The target is a carboxypeptidase regulatory-like domain-containing protein from Pseudomonas.

Target sequence: MNRVFSLVLATLALAASTQVTAHGLYCQCQAIGGEQIRCNGGMSDGTALPGATLDVVGYDDNTLLAGKLGDDSSFTFARPDGGFYVLLELGPGHTVEIDHKDIR

Starting minibinder sequence: NHLTPKEILDLAFDLLVEEAKNAKSEEEAKEIFEEIALLMEFVKEQKMFRLLKEMKQKLKEAFKKQHPELAEEILKKFA

Here is the predicted structure of the unmutated complex.
């Protein structure tokens, strides 16, 4: 019984995932040469977020770099070896995650 | 206003963990851990990395004493 209930909840989560809408917080990361990555964060209305937390986290959950967006709402870092993701966080429940595989 | 997809997945995970703690047999526990692994694989595929990290932490804490080998098997898969 409980397993069937949990599977139904997981199925509903799958359906809800296809209905995810933009919430105004964004992060865009691009390779900029020299094995460097530049990430720009902000709100959809153009509001800059200087000081917002931007962490580079390995797939092993170790924080590789603990950073913050600068006055230009960007952060530049050397591309780590191995698997990682970028986590921009404005507050609880307000995050954007960028997988390294999606950084071109 | 509404539960987000991440909140729904987090709730489903918590329910599975409680179900595993209250399993009536080792075979039932194993089946529930398989469901936990499937949910975690979906979370990983959706690139919800912070949620996946939180799930690993919850699994490690919840199963220090009971079913540690089942929990460790999952943790190794997602290391």
């Amino acid at each position: 019984m409980n397993r069937v209930f949990s599977l139904v909840l997981a199925t509903l989560a799958l359906a809800a995932s296809t209905q995810v809408t933009a919430h105004g917080l964004y992060c865009q990361c691009q390779a900029i040469g020299g094995e460097q990555i530049r990430c720009n964060g902000g709100m959809s209305d153009g509001t800059a977020l200087p000081g917002a937390t931007l962490d580079v986290v390995g797939y092993d959950d170790n924080t590789l770099l603990a950073g913050k967006l600068g006055d230009d709402s960007s952060f530049t870092f050397a591309r780590p070896d191995g698997g990682f993701y970028v986590l921009l966080e404005l507050g609880p429940g307000h995050t954007v995650e960028i997988d390294h595989k999606d950084i071109r | 206003n509404h539960l987000t997809p991440k909140e729904i997945l987090d709730l489903a995970f918590d329910l599975l963990v409680e179900e595993a703690k209250n399993a009536k047999s080792e075979e039932e526990a194993k089946e529930i851990f398989e469901e936990i692994a499937l949910l975690m694989e979906f979370v990983k595929e959706q690139k919800m990395f912070r949620l996946l990290k939180e799930m690993k932490q919850k699994l490690k804490e919840a199963f220090k004493k009971q079913h540690p080998e089942l929990a460790e098997e999952i943790l190794k898969k997602f290391a």

All structures and binding effects described here are predicted by computation, and none is measured in a laboratory.

## Round 1: Lys56Leu

Is Lys56Leu deleterious to binding of the target?

Yes, it is predicted to be strongly deleterious. In the starting design, the first baseline, Lys56 on binder helix 3 forms a salt bridge with Asp61 in a target loop. Leucine has no charge to offer that carboxylate, and the variant cannot be placed reliably on the target. The charge pair probably helps hold the binder in position, and Lys56 stays.

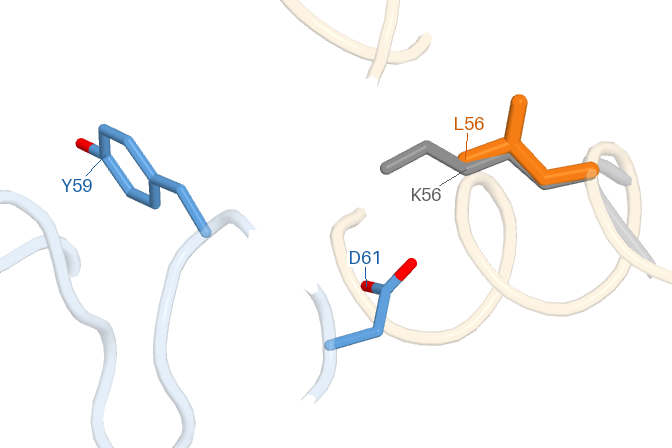
Lys56Leu is laid onto the earlier pose near target Tyr59 and Asp61, with the old side chain gray, the new one orange and target residues blue. Each close-up shows one of several predicted models, with close polar atoms joined by dashes; a bond that most other predictions lack is treated as absent in the text.

## Round 2: Arg50Gln

What is the binding outcome of Arg50Gln?

A large predicted improvement. Arg50, on binder helix 3, makes a salt bridge with target Glu89 and a backbone hydrogen bond to target Glu97. Glutamine gives up the salt bridge but keeps the backbone bond, hydrogen-bonds to target Tyr85, and rests against target Leu87 and Glu97. A shorter, neutral amide seems to fit these strands better than a long, charged side chain. This variant becomes the baseline.

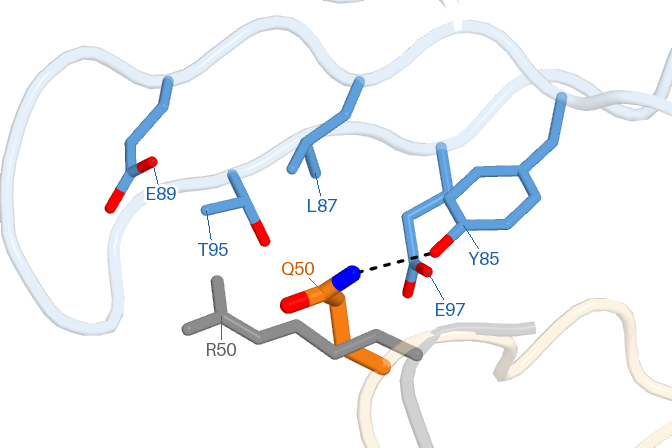
Arg50Gln is shown with target Tyr85, Leu87, Glu89, Thr95 and Glu97.

## Round 3: Ala12Val

How does Ala12Val affect the affinity of the binder for the target?

It has no discernible effect on predicted affinity. Ala12, on binder helix 1, has no lasting target contact in this baseline. The larger valine just grazes target Phe5, and the binder shifts its position. So light a touch probably buries too little surface to matter, and alanine is kept.

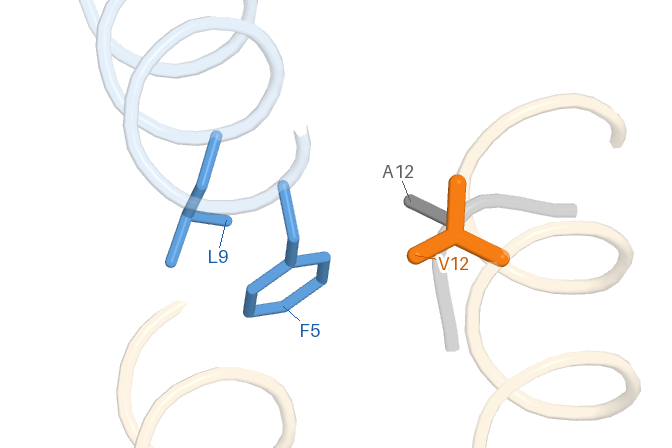
Ala12Val is shown with target Phe5 and Leu9.

## Round 4: Glu54Lys

Is Glu54Lys deleterious to binding?

No, it is predicted to be advantageous. Neither residue at this position on binder helix 3 holds a contact with the target, so contacts do not explain the gain. One possibility is that trading a negative charge for a positive one suits the acidic target surface near this helix. Lys54 joins Gln50 in the baseline.

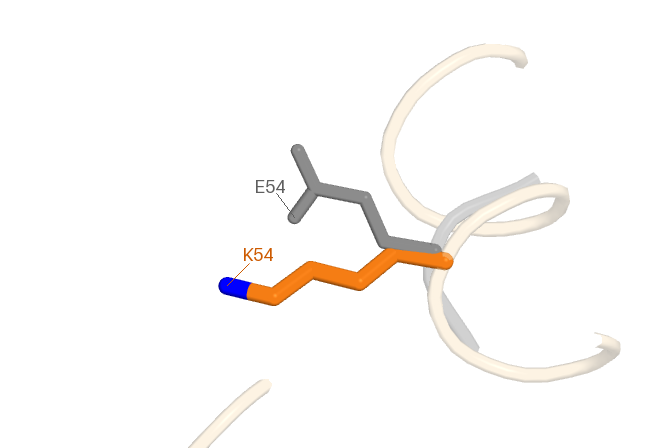
Glu54Lys is shown with no target residue close enough to draw.

## Round 5: Phe49His

What is the binding outcome of Phe49His?

A large predicted reduction. Phe49, on binder helix 3, nestles against target Tyr59, Tyr85, Glu97 and Asp99, with a backbone hydrogen bond to Glu97. Histidine keeps that bond and the tyrosine contacts, and hydrogen-bonds to Asp99, but loses the packing against the acidic residues.

The binder also moves, breaking the salt bridge from its Lys47 to target Asp99 and a hydrogen bond from its Lys56 to the backbone of target Tyr59. The smaller, more polar ring apparently seats this whole region less well. Phe49 stays.

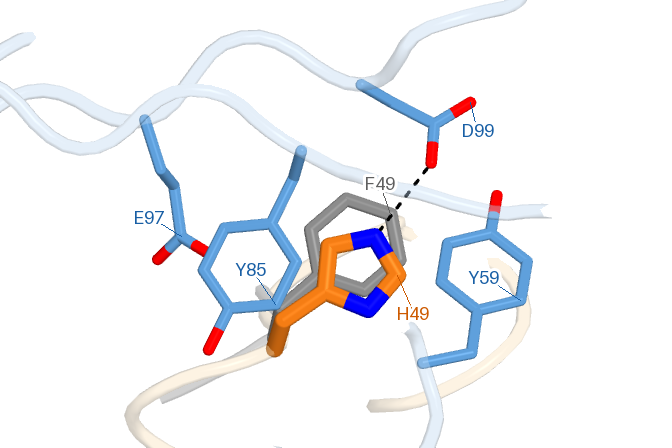
Phe49His is shown among target Tyr59, Tyr85, Glu97 and Asp99.

## Round 6: Glu31Asp

What effect does Glu31Asp have on affinity for the target?

Computed affinity is essentially unchanged. Glu31, on binder helix 2, forms a salt bridge with target Arg3 that the shorter aspartate does not maintain. Elsewhere, binder Lys47 gains packing against target Asp102. Either the bridge is worth little or the changes offset each other. The baseline keeps Glu31.

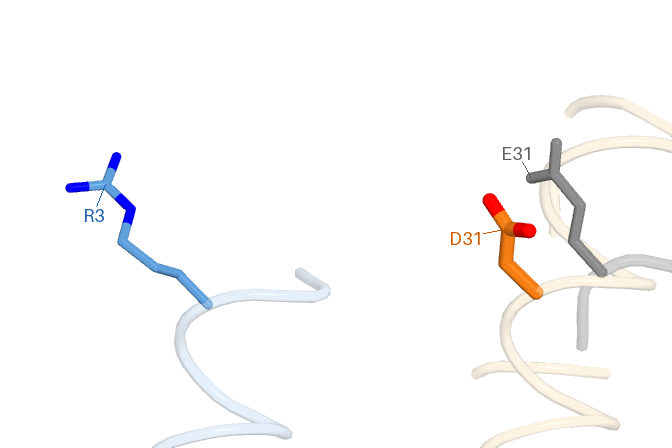
Glu31Asp is shown beside target Arg3.

## Round 7: Glu19Thr

Does Glu19Thr harm binding of the target?

No, it is predicted to be neutral. Glu19, on binder helix 1, lies against target Asn2, whereas threonine lies against target Met1. One contact at the end of the target chain gives way to another, apparently of similar value. The replacement is not carried forward.

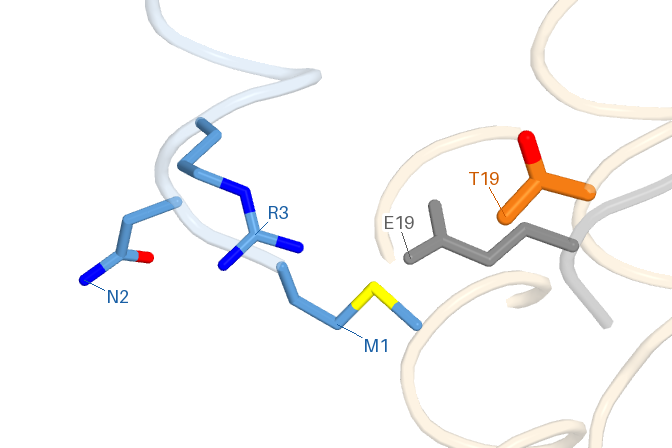
Glu19Thr is shown with target Met1, Asn2 and Arg3.

## Round 8: Ile32Trp

What does Ile32Trp do to binding?

It brings no meaningful shift in the prediction. Ile32, on binder helix 2, has no persistent target contact, while the bulky tryptophan reaches target Asn2. Binder Leu16 also meets target Phe5, binder Glu34 forms a salt bridge with target Arg3, and binder Glu35 hydrogen-bonds to the backbone of that arginine. Extra contacts near the target's N-terminus thus seem to add little, and Ile32 remains.

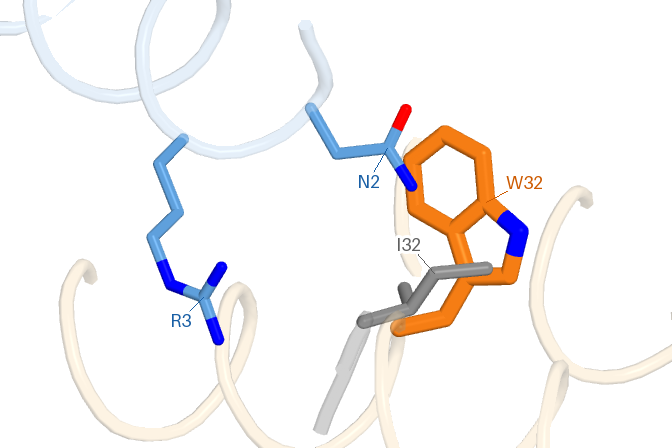
Ile32Trp is shown with target Asn2 and Arg3.

## Round 9: Glu7Gln

How does Glu7Gln affect affinity?

Modelled affinity stays about the same. The replacement removes a negative charge from binder helix 1, at a position where neither side chain engages the target. Binder Lys47 again picks up packing against target Asp102, without evident benefit. The baseline is unchanged.

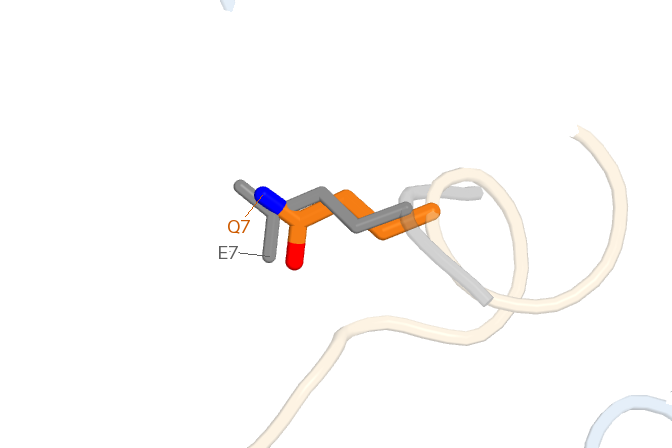
Glu7Gln is shown with no target residue near enough to include.

## Round 10: Phe49Met

Is Phe49Met deleterious to binding of the target?

Yes, severely so in the prediction. Binder Phe49 fits its ring against target Tyr59, Tyr85, Glu97 and Asp99, but with methionine no dependable bound arrangement emerges. Methionine is hydrophobic yet flexible and not aromatic, which suggests that the site needs the shape of a flat ring as well as a nonpolar surface. Phenylalanine is retained.

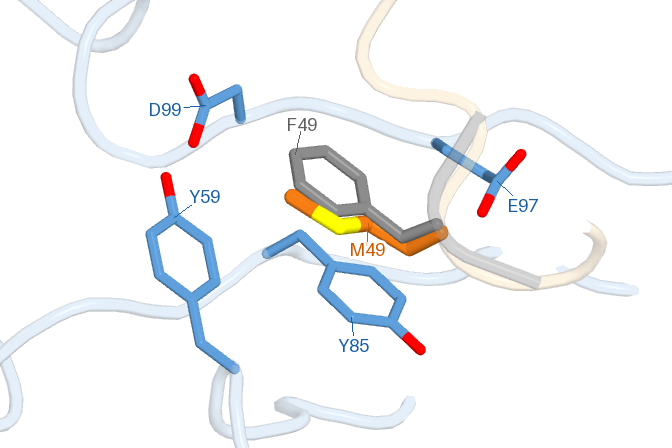
Phe49Met is laid onto the earlier pose among target Tyr59, Tyr85, Glu97 and Asp99.

## Round 11: Ala79His

What is the binding outcome of Ala79His?

No meaningful shift is predicted. Ala79, in the loop that ends the binder, only brushes target Tyr59 and Asp60. Histidine makes fuller contact with Asp60, but chain ends are often mobile, which may limit what that contact is worth. Ala79 stays.

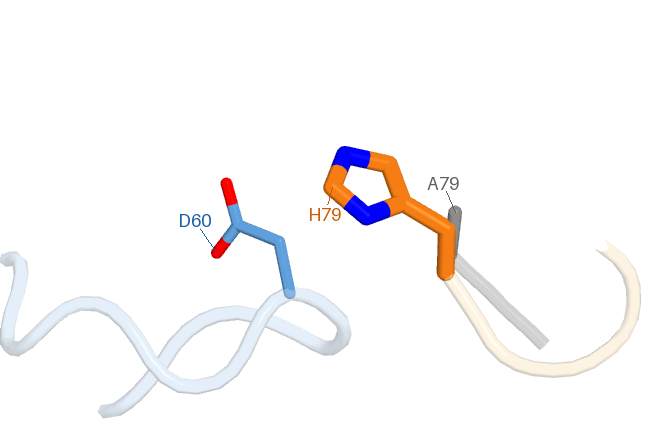
Ala79His is shown beside target Asp60.

## Round 12: Gln46Leu

What effect does Gln46Leu have on the binder's affinity?

None is discernible in the prediction. Gln46, on binder helix 2, skims target Leu14 and Ser17, and leucine loses even that contact. The binder repositions, bringing its Ile8 against target Thr11 and its Lys47 against target Asp102. The added hydrophobic side chain itself finds no steady partner, and the baseline keeps Gln46.

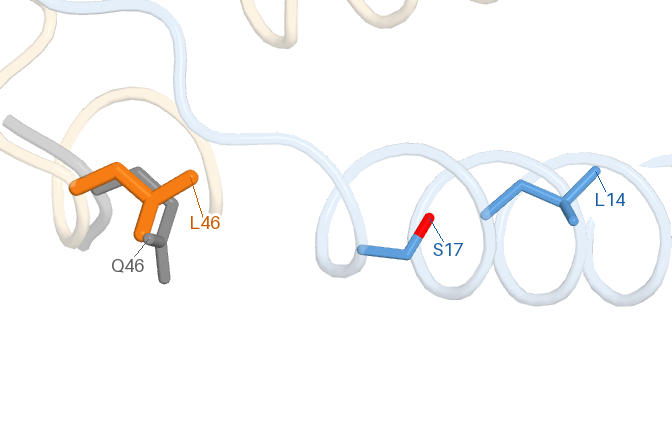
Gln46Leu is shown with target Leu14 and Ser17.

## Round 13: Leu9Ile

Does Leu9Ile impair binding?

No, it is expected to be neutral. Leu9, on binder helix 1, sits against target Ala13. Isoleucine has the same size but branches closer to the backbone, and it does not hold the contact. This small hydrophobic touch appears dispensable, though Leu9 remains in the baseline.

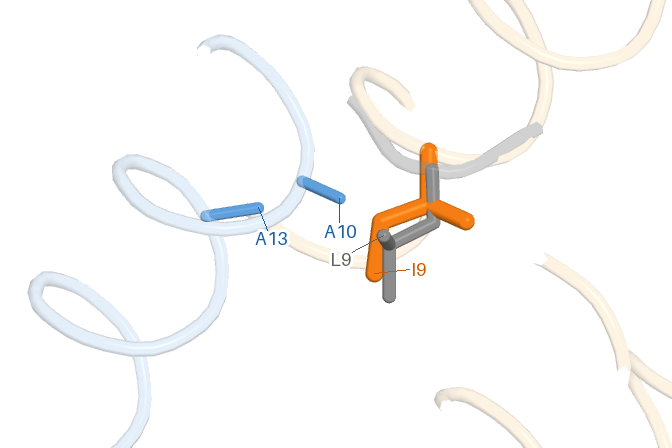
Leu9Ile is shown with target Ala10 and Ala13.

## Round 14: Lys44Phe

What is the binding outcome of Lys44Phe?

A predicted improvement. Lys44, on binder helix 2, has no stable partner on the target, whereas phenylalanine settles against target Tyr59. Binder Lys47 also gains packing against target Asp102, but the same contact appears in neutral rounds. The likelier cause is therefore the new ring, which can cover more of a tyrosine already touched by binder Phe49. Phe44 joins Gln50 and Lys54 in the baseline.

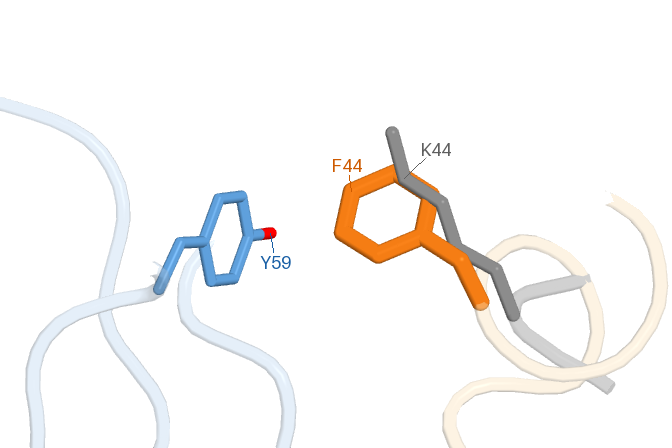
Lys44Phe is shown beside target Tyr59.

## Round 15: Phe78Val

How does Phe78Val affect affinity for the target?

Predicted affinity hardly changes. Phe78, on binder helix 4, makes only glancing contact with target Tyr59 and Asp60. The smaller valine loses it, and the binder shifts. Merely having a ring near Tyr59 seems to count for little without close packing. The replacement is not adopted.

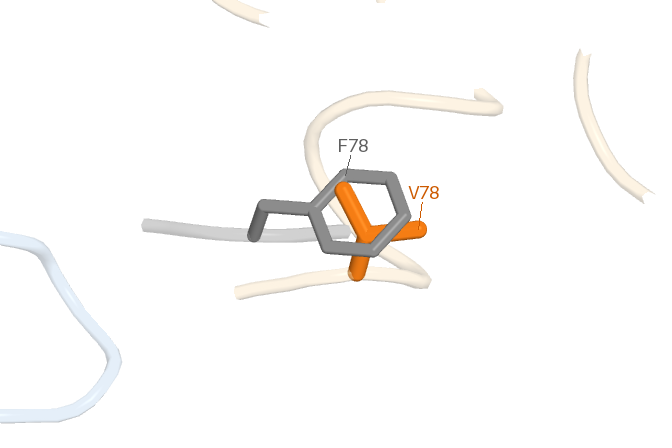
Phe78Val is shown with no target residue close enough to draw.

## Round 16: Lys56Asn

Is Lys56Asn deleterious to binding?

Yes, a large loss is predicted. In this baseline, binder Lys56 both pairs with target Asp61 and hydrogen-bonds to the backbone of target Tyr59. Asparagine is polar but short and uncharged, and it sustains neither interaction. Together with the leucine result, this suggests that the position needs the reach and positive charge of lysine, which stays.

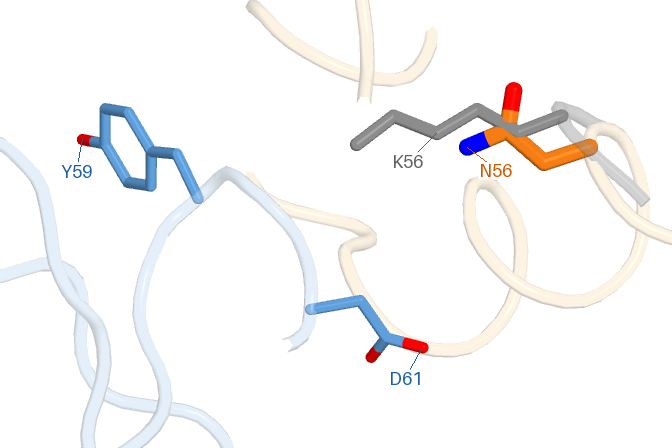
Lys56Asn is shown with target Tyr59 and Asp61.

## Round 17: Glu19Ser

What does Glu19Ser do to binding?

The prediction shows no meaningful shift. Binder Glu19 now hydrogen-bonds to target Asn2, and the small serine has no regular target contact. As with threonine at this position, giving up Asn2 seems to cost little, perhaps because water can satisfy the same polar groups. Glu19 is kept.

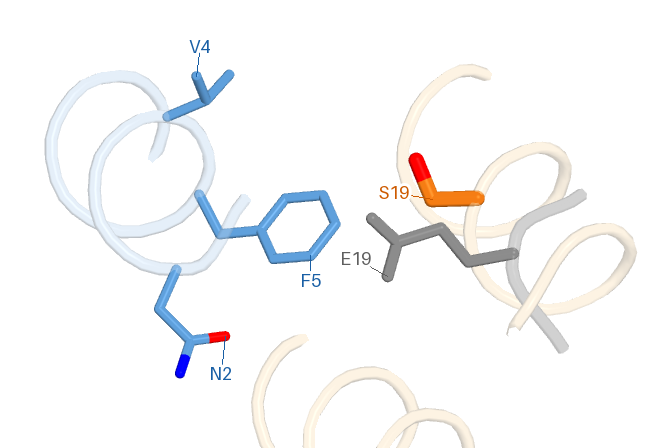
Glu19Ser is shown with target Asn2, Val4 and Phe5.

## Round 18: Phe49Leu

What effect does Phe49Leu have on affinity?

Predicted affinity decreases sharply. In place of the snug fit of binder Phe49 against target Tyr59, Tyr85, Glu97 and Asp99, leucine yields no trustworthy model of the complex. Its branched, aliphatic side chain presumably cannot reproduce a broad ring face. With histidine and methionine also faring poorly, the site appears to favor a nonpolar aromatic ring, and Phe49 remains.

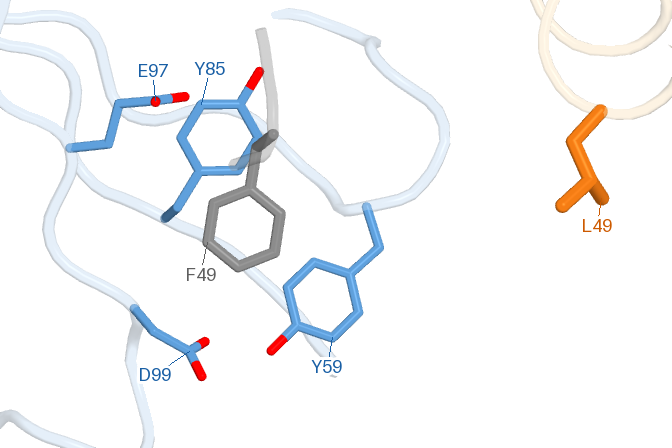
Phe49Leu is laid onto the earlier pose among target Tyr59, Tyr85, Glu97 and Asp99.

## Round 19: Lys47Tyr

Is Lys47Tyr deleterious to binding of the target?

Yes, it is predicted to be highly deleterious. Lys47, in the binder loop between helices 2 and 3, lies against target Asp99 and Asp102 and forms salt bridges with them. With tyrosine, the binder's placement becomes too uncertain to assign contacts. A bulky neutral ring probably cannot stand in for a positive charge between these carboxylates. Lys47 stays.

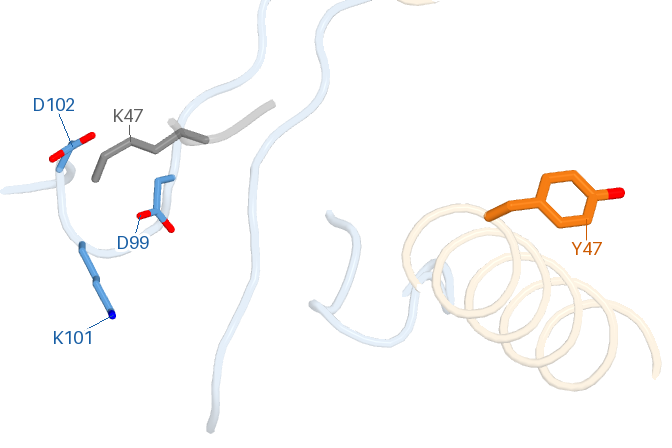
Lys47Tyr is laid onto the earlier pose near target Asp99, Lys101 and Asp102.

## The resulting design

The best design carries Arg50Gln, Glu54Lys and Lys44Phe. It is predicted to bind far better than the starting design, and its interface is modelled with confidence.

Final sequence: NHLTPKEILDLAFDLLVEEAKNAKSEEEAKEIFEEIALLMEFVFEQKMFQLLKKMKQKLKEAFKKQHPELAEEILKKFA

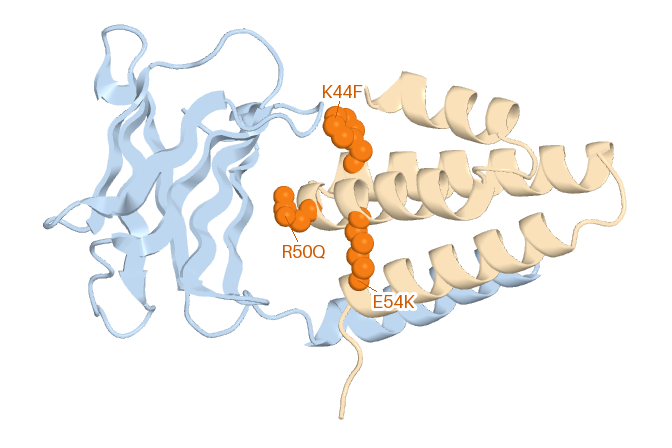
The whole final complex is shown with the target pale blue, the binder pale orange and the side chains that differ from the start as orange spheres.

## What this target wants from a binder

The predictions favor a binder that grips the target's strand residues Tyr85, Leu87, Glu97 and Asp99, the nearby Asp102, and the loop bearing Tyr59 and Asp61. At the center they favor phenylalanine at binder position 49, flanked by long, positive side chains: Lys47 for target Asp99 and Asp102, and Lys56 for target Asp61 and the Tyr59 backbone.

They also prefer glutamine to arginine at binder position 50, where it hydrogen-bonds to target Tyr85, and phenylalanine to lysine at position 44, against target Tyr59. Lysine is favored over glutamate at binder position 54, although no direct contact accounts for it.

The replacements to avoid are those that remove the charge at binder position 47 or 56, or exchange Phe49 for an aliphatic chain or a smaller polar ring. Those tried along the target's N-terminal stretch and at the binder's C-terminus make little predicted difference, even when they add contacts.